Q: The target is the DNA translocase FtsK from Marinobacter nauticus, possibly just one domain: MASGPDTSAGMPGHGEGEGADPLYFEAVQLVTESRRASISRIQRVFKIGYTRASHLMDELEVNGVVSPADHNGVREVLAPKRAEVTA

The starting binder is a nanobody: QVQLQESGGGLVQPGGSLRLSCAASGSISGFNVLGWYRQPPGKQREWVATISSEGKTYYADSVKGRFAISRDNAKNTVYLQMNDLKPEDTAVYYCNAANYLEASWGQGTQVTVSS

Where is the binding site?

A: It spans target helix residues Tyr24, Phe25, Val28, Val62 and Asn63, and loop residues between Gly64 and Pro80. Numbering is sequential along each chain, not an antibody scheme. All structures and outcomes here are computed predictions, not measurements.

Q: The first trial puts valine in place of Leu101, in the binder's CDR3 loop. Where does it land relative to the parent sequence, the best design so far?

A: On par, by prediction, so leucine stays. Neither version has a reliable pose from which to read contacts.

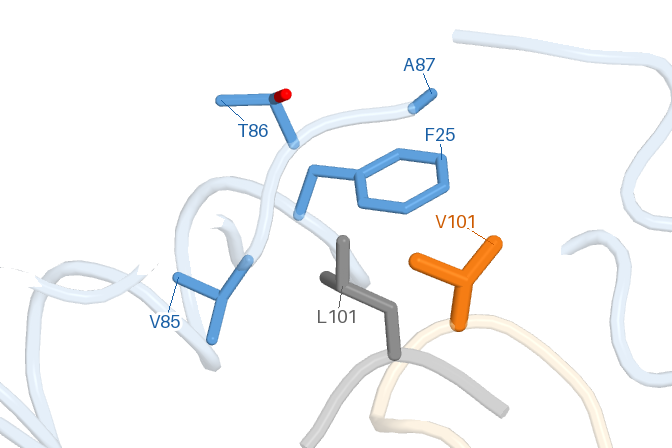
Valine in place of Leu101 near target Phe25 and Val85, with the old side chain gray, the new one orange and target residues blue. These views use one predicted model apiece and draw its polar contacts as dashes; the text follows the consensus of the predictions, so the two can differ.

Q: Would leucine in place of Asn99 plus alanine in place of Glu102, both in CDR3, bind less well?

A: No, about as well in the predictions. The pose remains uncertain, and neither mutation is kept.

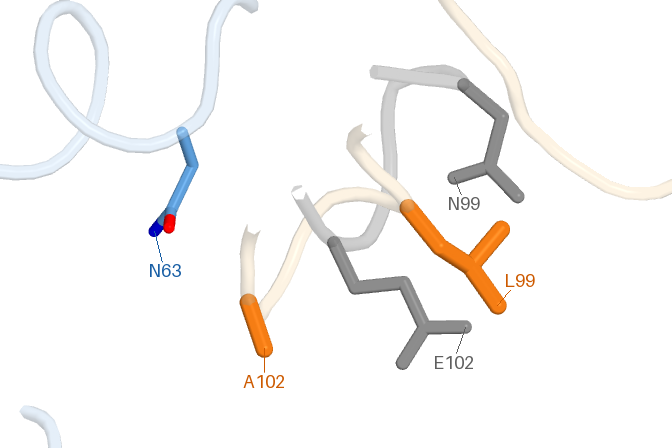
Leucine in place of Asn99 and alanine in place of Glu102, with target Asn63.

Q: Imagine only phenylalanine in place of Tyr100, also in CDR3. How would affinity compare?

A: Predicted affinity is roughly unchanged, still without a settled pose. Tyrosine stays.

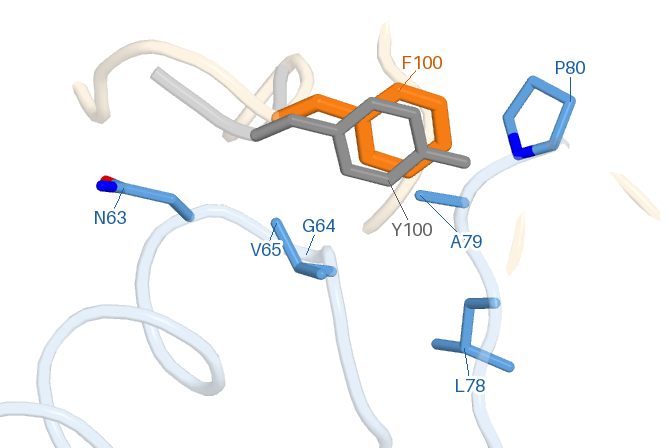
Phenylalanine in place of Tyr100 near target Val65 and Ala79, with the old binder laid onto the new pose.

Q: Is phenylalanine in place of Tyr58, in CDR2, likely to make the binder stickier?

A: Yes, it is predicted to be stickier, and it is kept. A credible pose appears, with Phe58 against target Glu76 and Leu78. Losing the hydroxyl may let the ring sit more comfortably beside the nonpolar leucine.

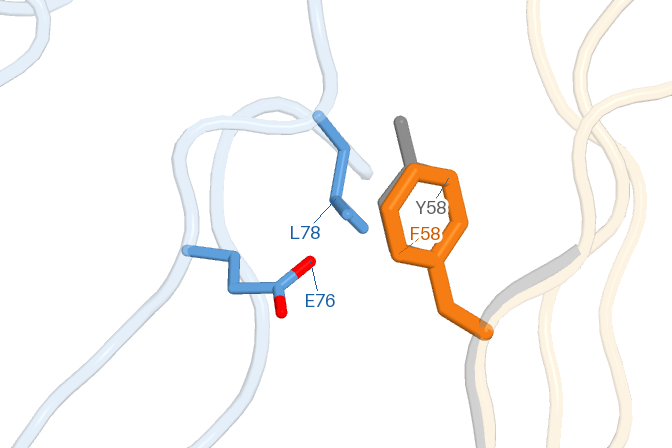
Phenylalanine in place of Tyr58 near target Glu76 and Leu78, with the old binder laid onto the new pose.

Q: Next come threonine in place of Val33, a CDR1 residue touching target Gly64, and phenylalanine in place of Leu101, which touches target Tyr24 and hydrogen-bonds through its backbone to Asn63. Beneficial, detrimental or neutral?

A: Beneficial, as modelled, and both carry forward. Thr33 meets target Leu78 and Ala79, Phe101 lies against target Tyr24 and Phe25, and binder Tyr100 reaches target Thr32. An aromatic ring plausibly suits that aromatic pair, but neither mutation can be credited alone.

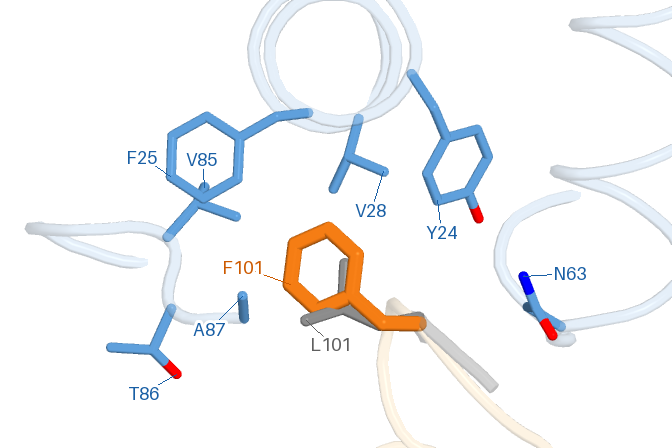
Phenylalanine in place of Leu101, with target Tyr24, Phe25 and Asn63.

Q: Would glutamate in place of Thr50, a CDR2 residue resting on target Leu78, strengthen the grip?

A: No, the predicted grip is far weaker, so threonine stays. No dependable pose remains, perhaps because burying a charge against leucine is costly.

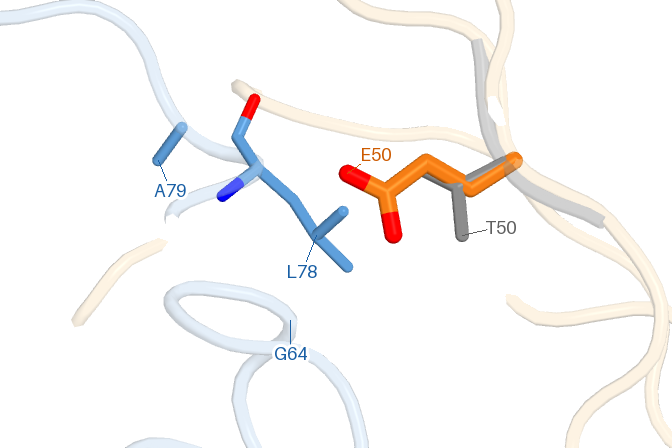
Glutamate in place of Thr50, laid onto the earlier pose near target Gly64, Leu78 and Ala79.

Q: Binder Tyr100 now touches target Val28, Thr32, Ala79 and Arg82. Its backbone hydrogen-bonds to target Tyr24, and its hydroxyl to the backbone of Pro80. Where does phenylalanine in place of Tyr100 land this time?

A: Below the parent sequence in the predictions, so it is dropped. The pose shifts: Phe100 keeps the Tyr24 bond, pairs backbones with target Asn63, and touches Val65, Ala79 and Pro80. The hydroxyl's bond probably matters now that there is a defined pose.

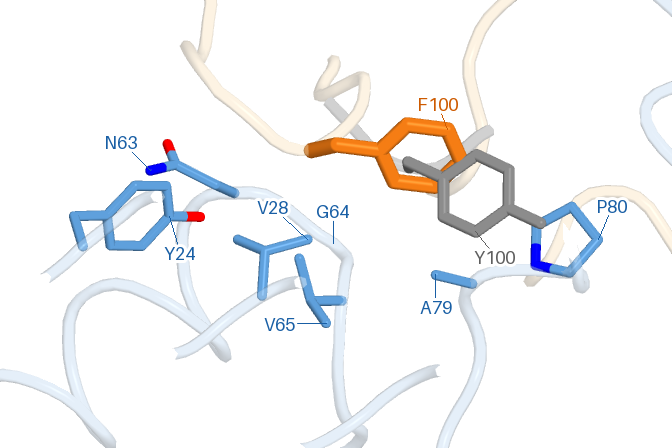
Phenylalanine in place of Tyr100, with target Tyr24, Val65 and Pro80.

Q: Would valine in place of Asn32, a CDR1 residue lying against target Pro80, bind less well?

A: No, it is predicted to bind better, and it joins the parent sequence. Val32 only grazes target Ala79 and Pro80, while binder Thr33 gains a hydrogen bond to the backbone of target Gly64 and Tyr100 leaves target Thr32. The benefit may come from how the loop settles.

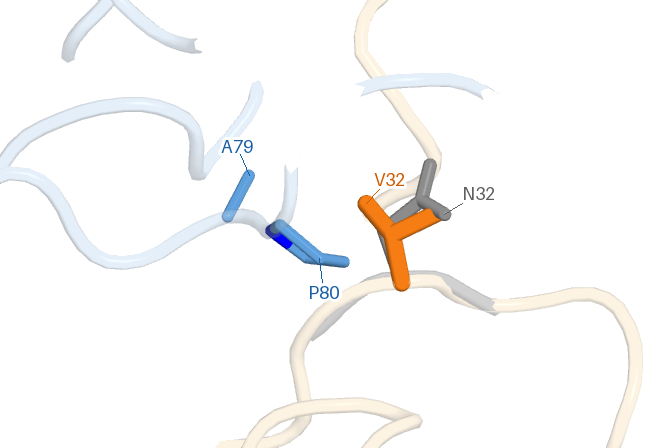
Valine in place of Asn32, with target Ala79 and Pro80.

Q: Imagine asparagine in place of Tyr100, which currently touches target Val28, Ala79 and Arg82 and bonds to Tyr24, Asn63 and Pro80. How would affinity compare?

A: Computed affinity is far lower, so tyrosine stays. In a shifted pose, Asn100 keeps the Tyr24 bond and touches target Val65. Binder Thr33 loses target Gly64 and Ala79, while Phe101 trades target Arg82 for Asn63 and Val85. In this sequence, removing the ring seems to unsettle neighboring contacts.

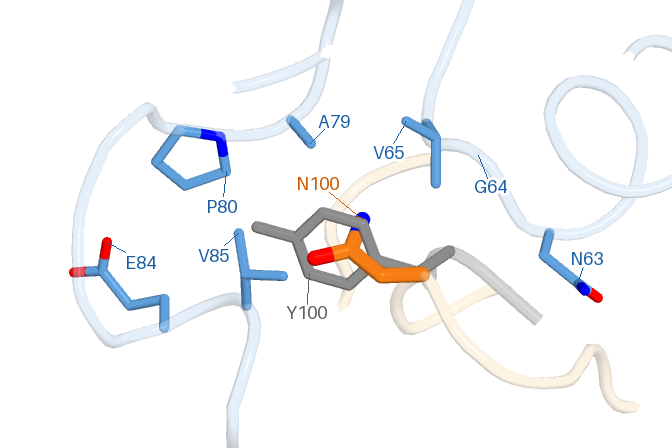
Asparagine in place of Tyr100, with target Asn63, Val65 and Pro80.

Q: Is valine in place of Asn99, which just brushes target Asn63, likely to make the binder stickier?

A: No, it is expected to be less sticky and is discarded. Val99 makes no lasting contact, and binder Ala98 and Tyr100 each lose an interaction with target Asn63. Asn99 may help shape CDR3.

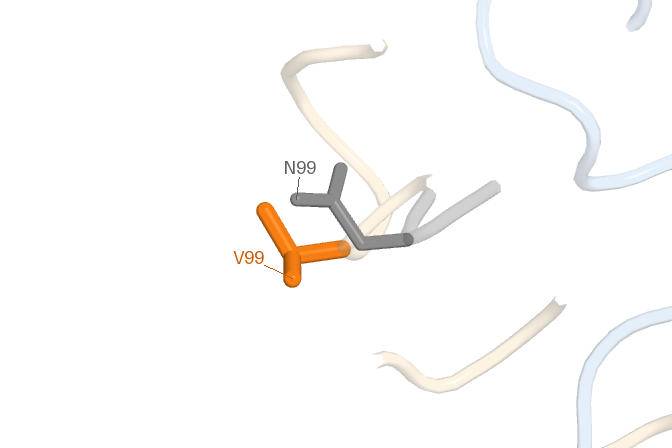
Valine in place of Asn99, with no target residue close enough to draw.

Q: Binder Thr33 bonds to target Gly64 and touches Leu78 and Ala79. Is tryptophan in place of Thr33 beneficial, detrimental or neutral?

A: Strongly detrimental by prediction, so threonine stays. Trp33 still bonds to target Gly64 and touches it along with Val65, Ala79 and Pro80, but the pose moves. Binder Val32 gains a contact, while Glu54, Phe58 and Ala98 each lose one. The bulky ring probably displaces the rest of the interface.

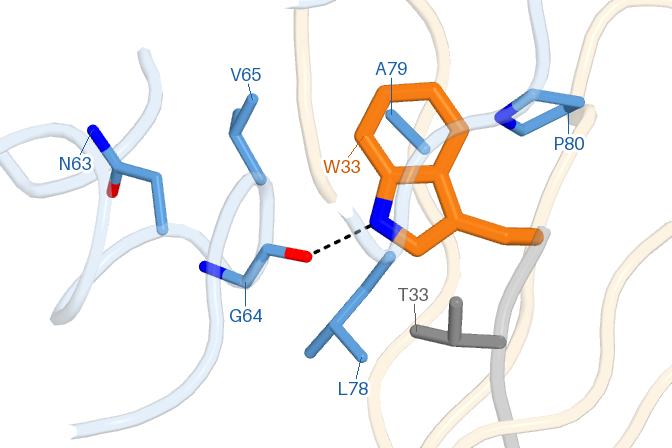
Tryptophan in place of Thr33, with target Gly64, Val65, Ala79 and Pro80.

Q: Take phenylalanine in place of Glu54, a CDR2 residue touching target Pro80, with arginine in place of Tyr100, whose ring lies against target Val28, Ala79 and Arg82. Would they strengthen the grip?

A: No, the modelled grip weakens greatly, and neither is kept. Without a trustworthy pose, contacts cannot explain the loss, and either mutation could be responsible.

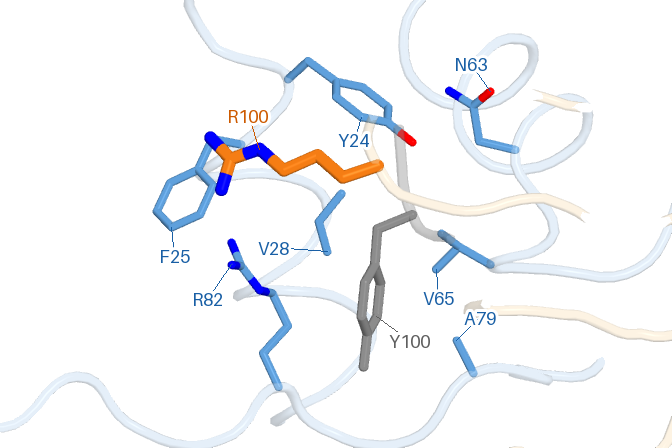
Arginine in place of Tyr100, laid onto the earlier pose near target Val28, Ala79 and Arg82.

Q: The backbone of binder Glu102 bonds to target Asn63. Where does glutamine in place of Glu102 land?

A: On par with the parent sequence, as computed, so glutamate stays. Gln102 only skims Asn63, and the charge appears to matter little.

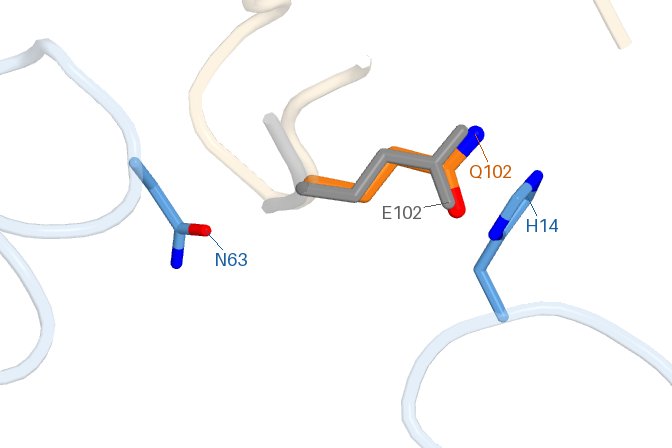
Glutamine in place of Glu102, with target His14 and Asn63.

Q: Now take asparagine in place of Ser52, a CDR2 residue grazing target Leu78 and Pro80, plus asparagine in place of Tyr100, whose contacts are as before. Would that bind less well?

A: No, it is predicted to bind better, and both are kept. Asn52 hydrogen-bonds to the backbone of target Leu78 and rests on Pro80. Asn100 keeps the backbone bond to target Tyr24 and touches Val28 and Val65. Binder Val32 settles onto target Ala79 and Pro80, while Thr33 loses target Ala79 and Phe101 loses target Arg82.

Asn100 alone fares far worse in the same parent sequence, so Asn52 makes the difference, perhaps by anchoring CDR2. Whether Asn52 would do as well alongside Tyr100 is unknown.

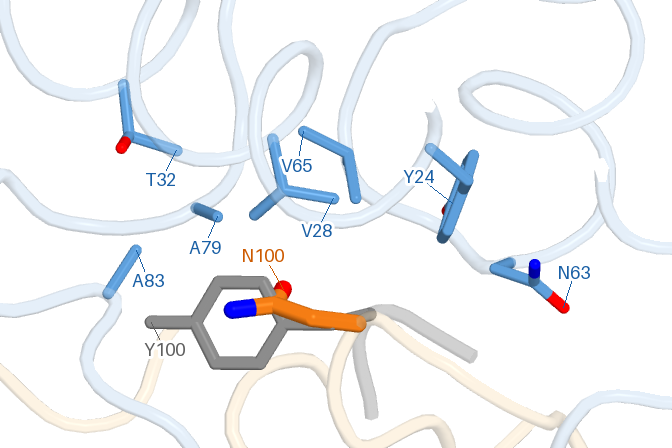
Asparagine in place of Tyr100, with target Tyr24, Val28 and Val65.

Q: Imagine valine in place of Thr50, which rests on target Leu78, plus threonine in place of Ala103, a CDR3 residue brushing target Val62 and Asn63. How would affinity compare?

A: Predicted affinity is lower, and both are dropped. Val50 still touches Leu78 and Thr103 bonds to the backbone of Val62, but binder framework residue Trp47 loses Leu78. That loss may outweigh the new bond, though the mutations' effects cannot be separated.

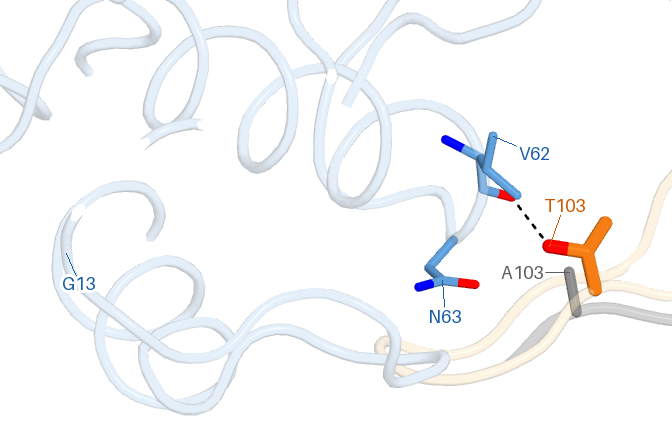
Threonine in place of Ala103, with target Val62 and Asn63.

Q: Is threonine in place of Phe101, which lies against target Tyr24 and Phe25, likely to make the binder stickier?

A: No, it is predicted to be less sticky, so phenylalanine stays. Thr101 makes only glancing contact with target Gly15, Tyr24 and Asn63. It is probably too small and polar to cover the aromatic pair.

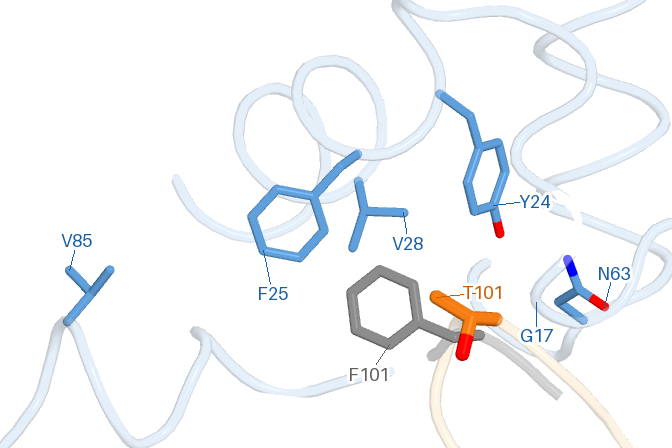
Threonine in place of Phe101, with target Tyr24, Phe25 and Asn63.

Q: Binder Glu102 now scarcely reaches target Asn63. Which label fits serine in place of Glu102: beneficial, detrimental or neutral?

A: Beneficial in the predictions, and it is kept. The backbone of Ser102 bonds to Asn63, and binder Asn100 pairs backbones with that same residue. Since glutamine makes little difference in the earlier parent sequence, small size may count for more than losing the charge.

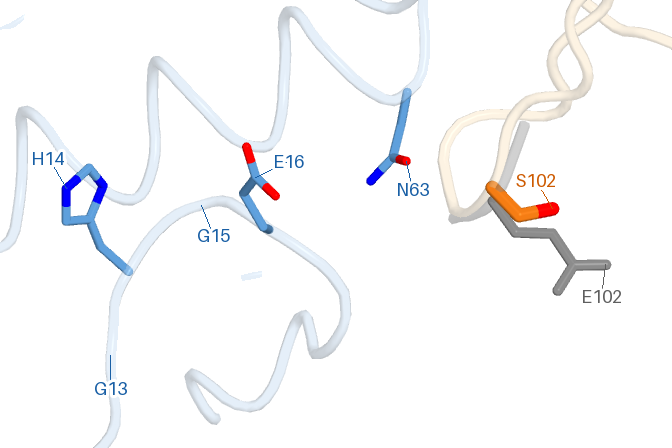
Serine in place of Glu102, with target His14, Glu16 and Asn63.

Q: Which design is best overall?

A: The one carrying Val32, Thr33, Asn52, Phe58, Asn100, Phe101 and Ser102. It has a confidently modelled interface and is predicted to bind far better than the start: QVQLQESGGGLVQPGGSLRLSCAASGSISGFVTLGWYRQPPGKQREWVATINSEGKTFYADSVKGRFAISRDNAKNTVYLQMNDLKPEDTAVYYCNAANNFSASWGQGTQVTVSS

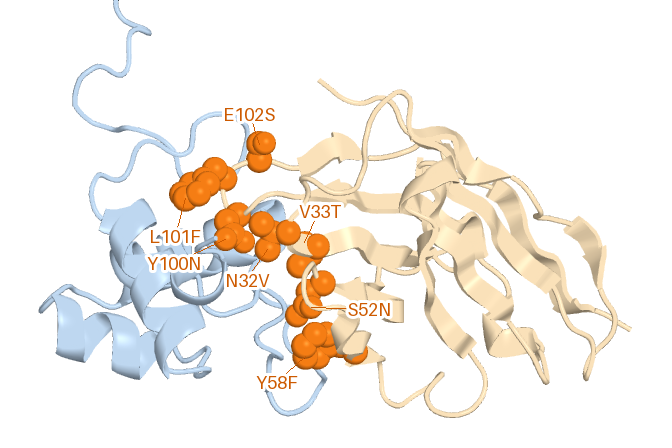
The final complex, with the target pale blue, the binder pale orange and side chains that differ from the start as orange spheres.

Q: What does this target want from a binder?

A: The predictions favor covering two largely nonpolar patches and hydrogen-bonding to nearby backbone. Around target Leu78 to Pro80, that means aromatic Trp47 and Phe58, compact Val32, Thr33 and Thr50, and the amide of Asn52. At target Tyr24 and Phe25, they favor an aromatic ring at binder position 101, with Asn99 retained and a small Ser102 whose backbone meets target Asn63. Position 100 depends on context: tyrosine is preferred with Ser52 once a pose forms, while asparagine works with Asn52.

They disfavor negative charge at binder position 50, bulk at 33, valine at 99 and a small polar side chain at 101. Binder Asp61 remains close to the like-charged target Asp70, a possible repulsion that no trial examines.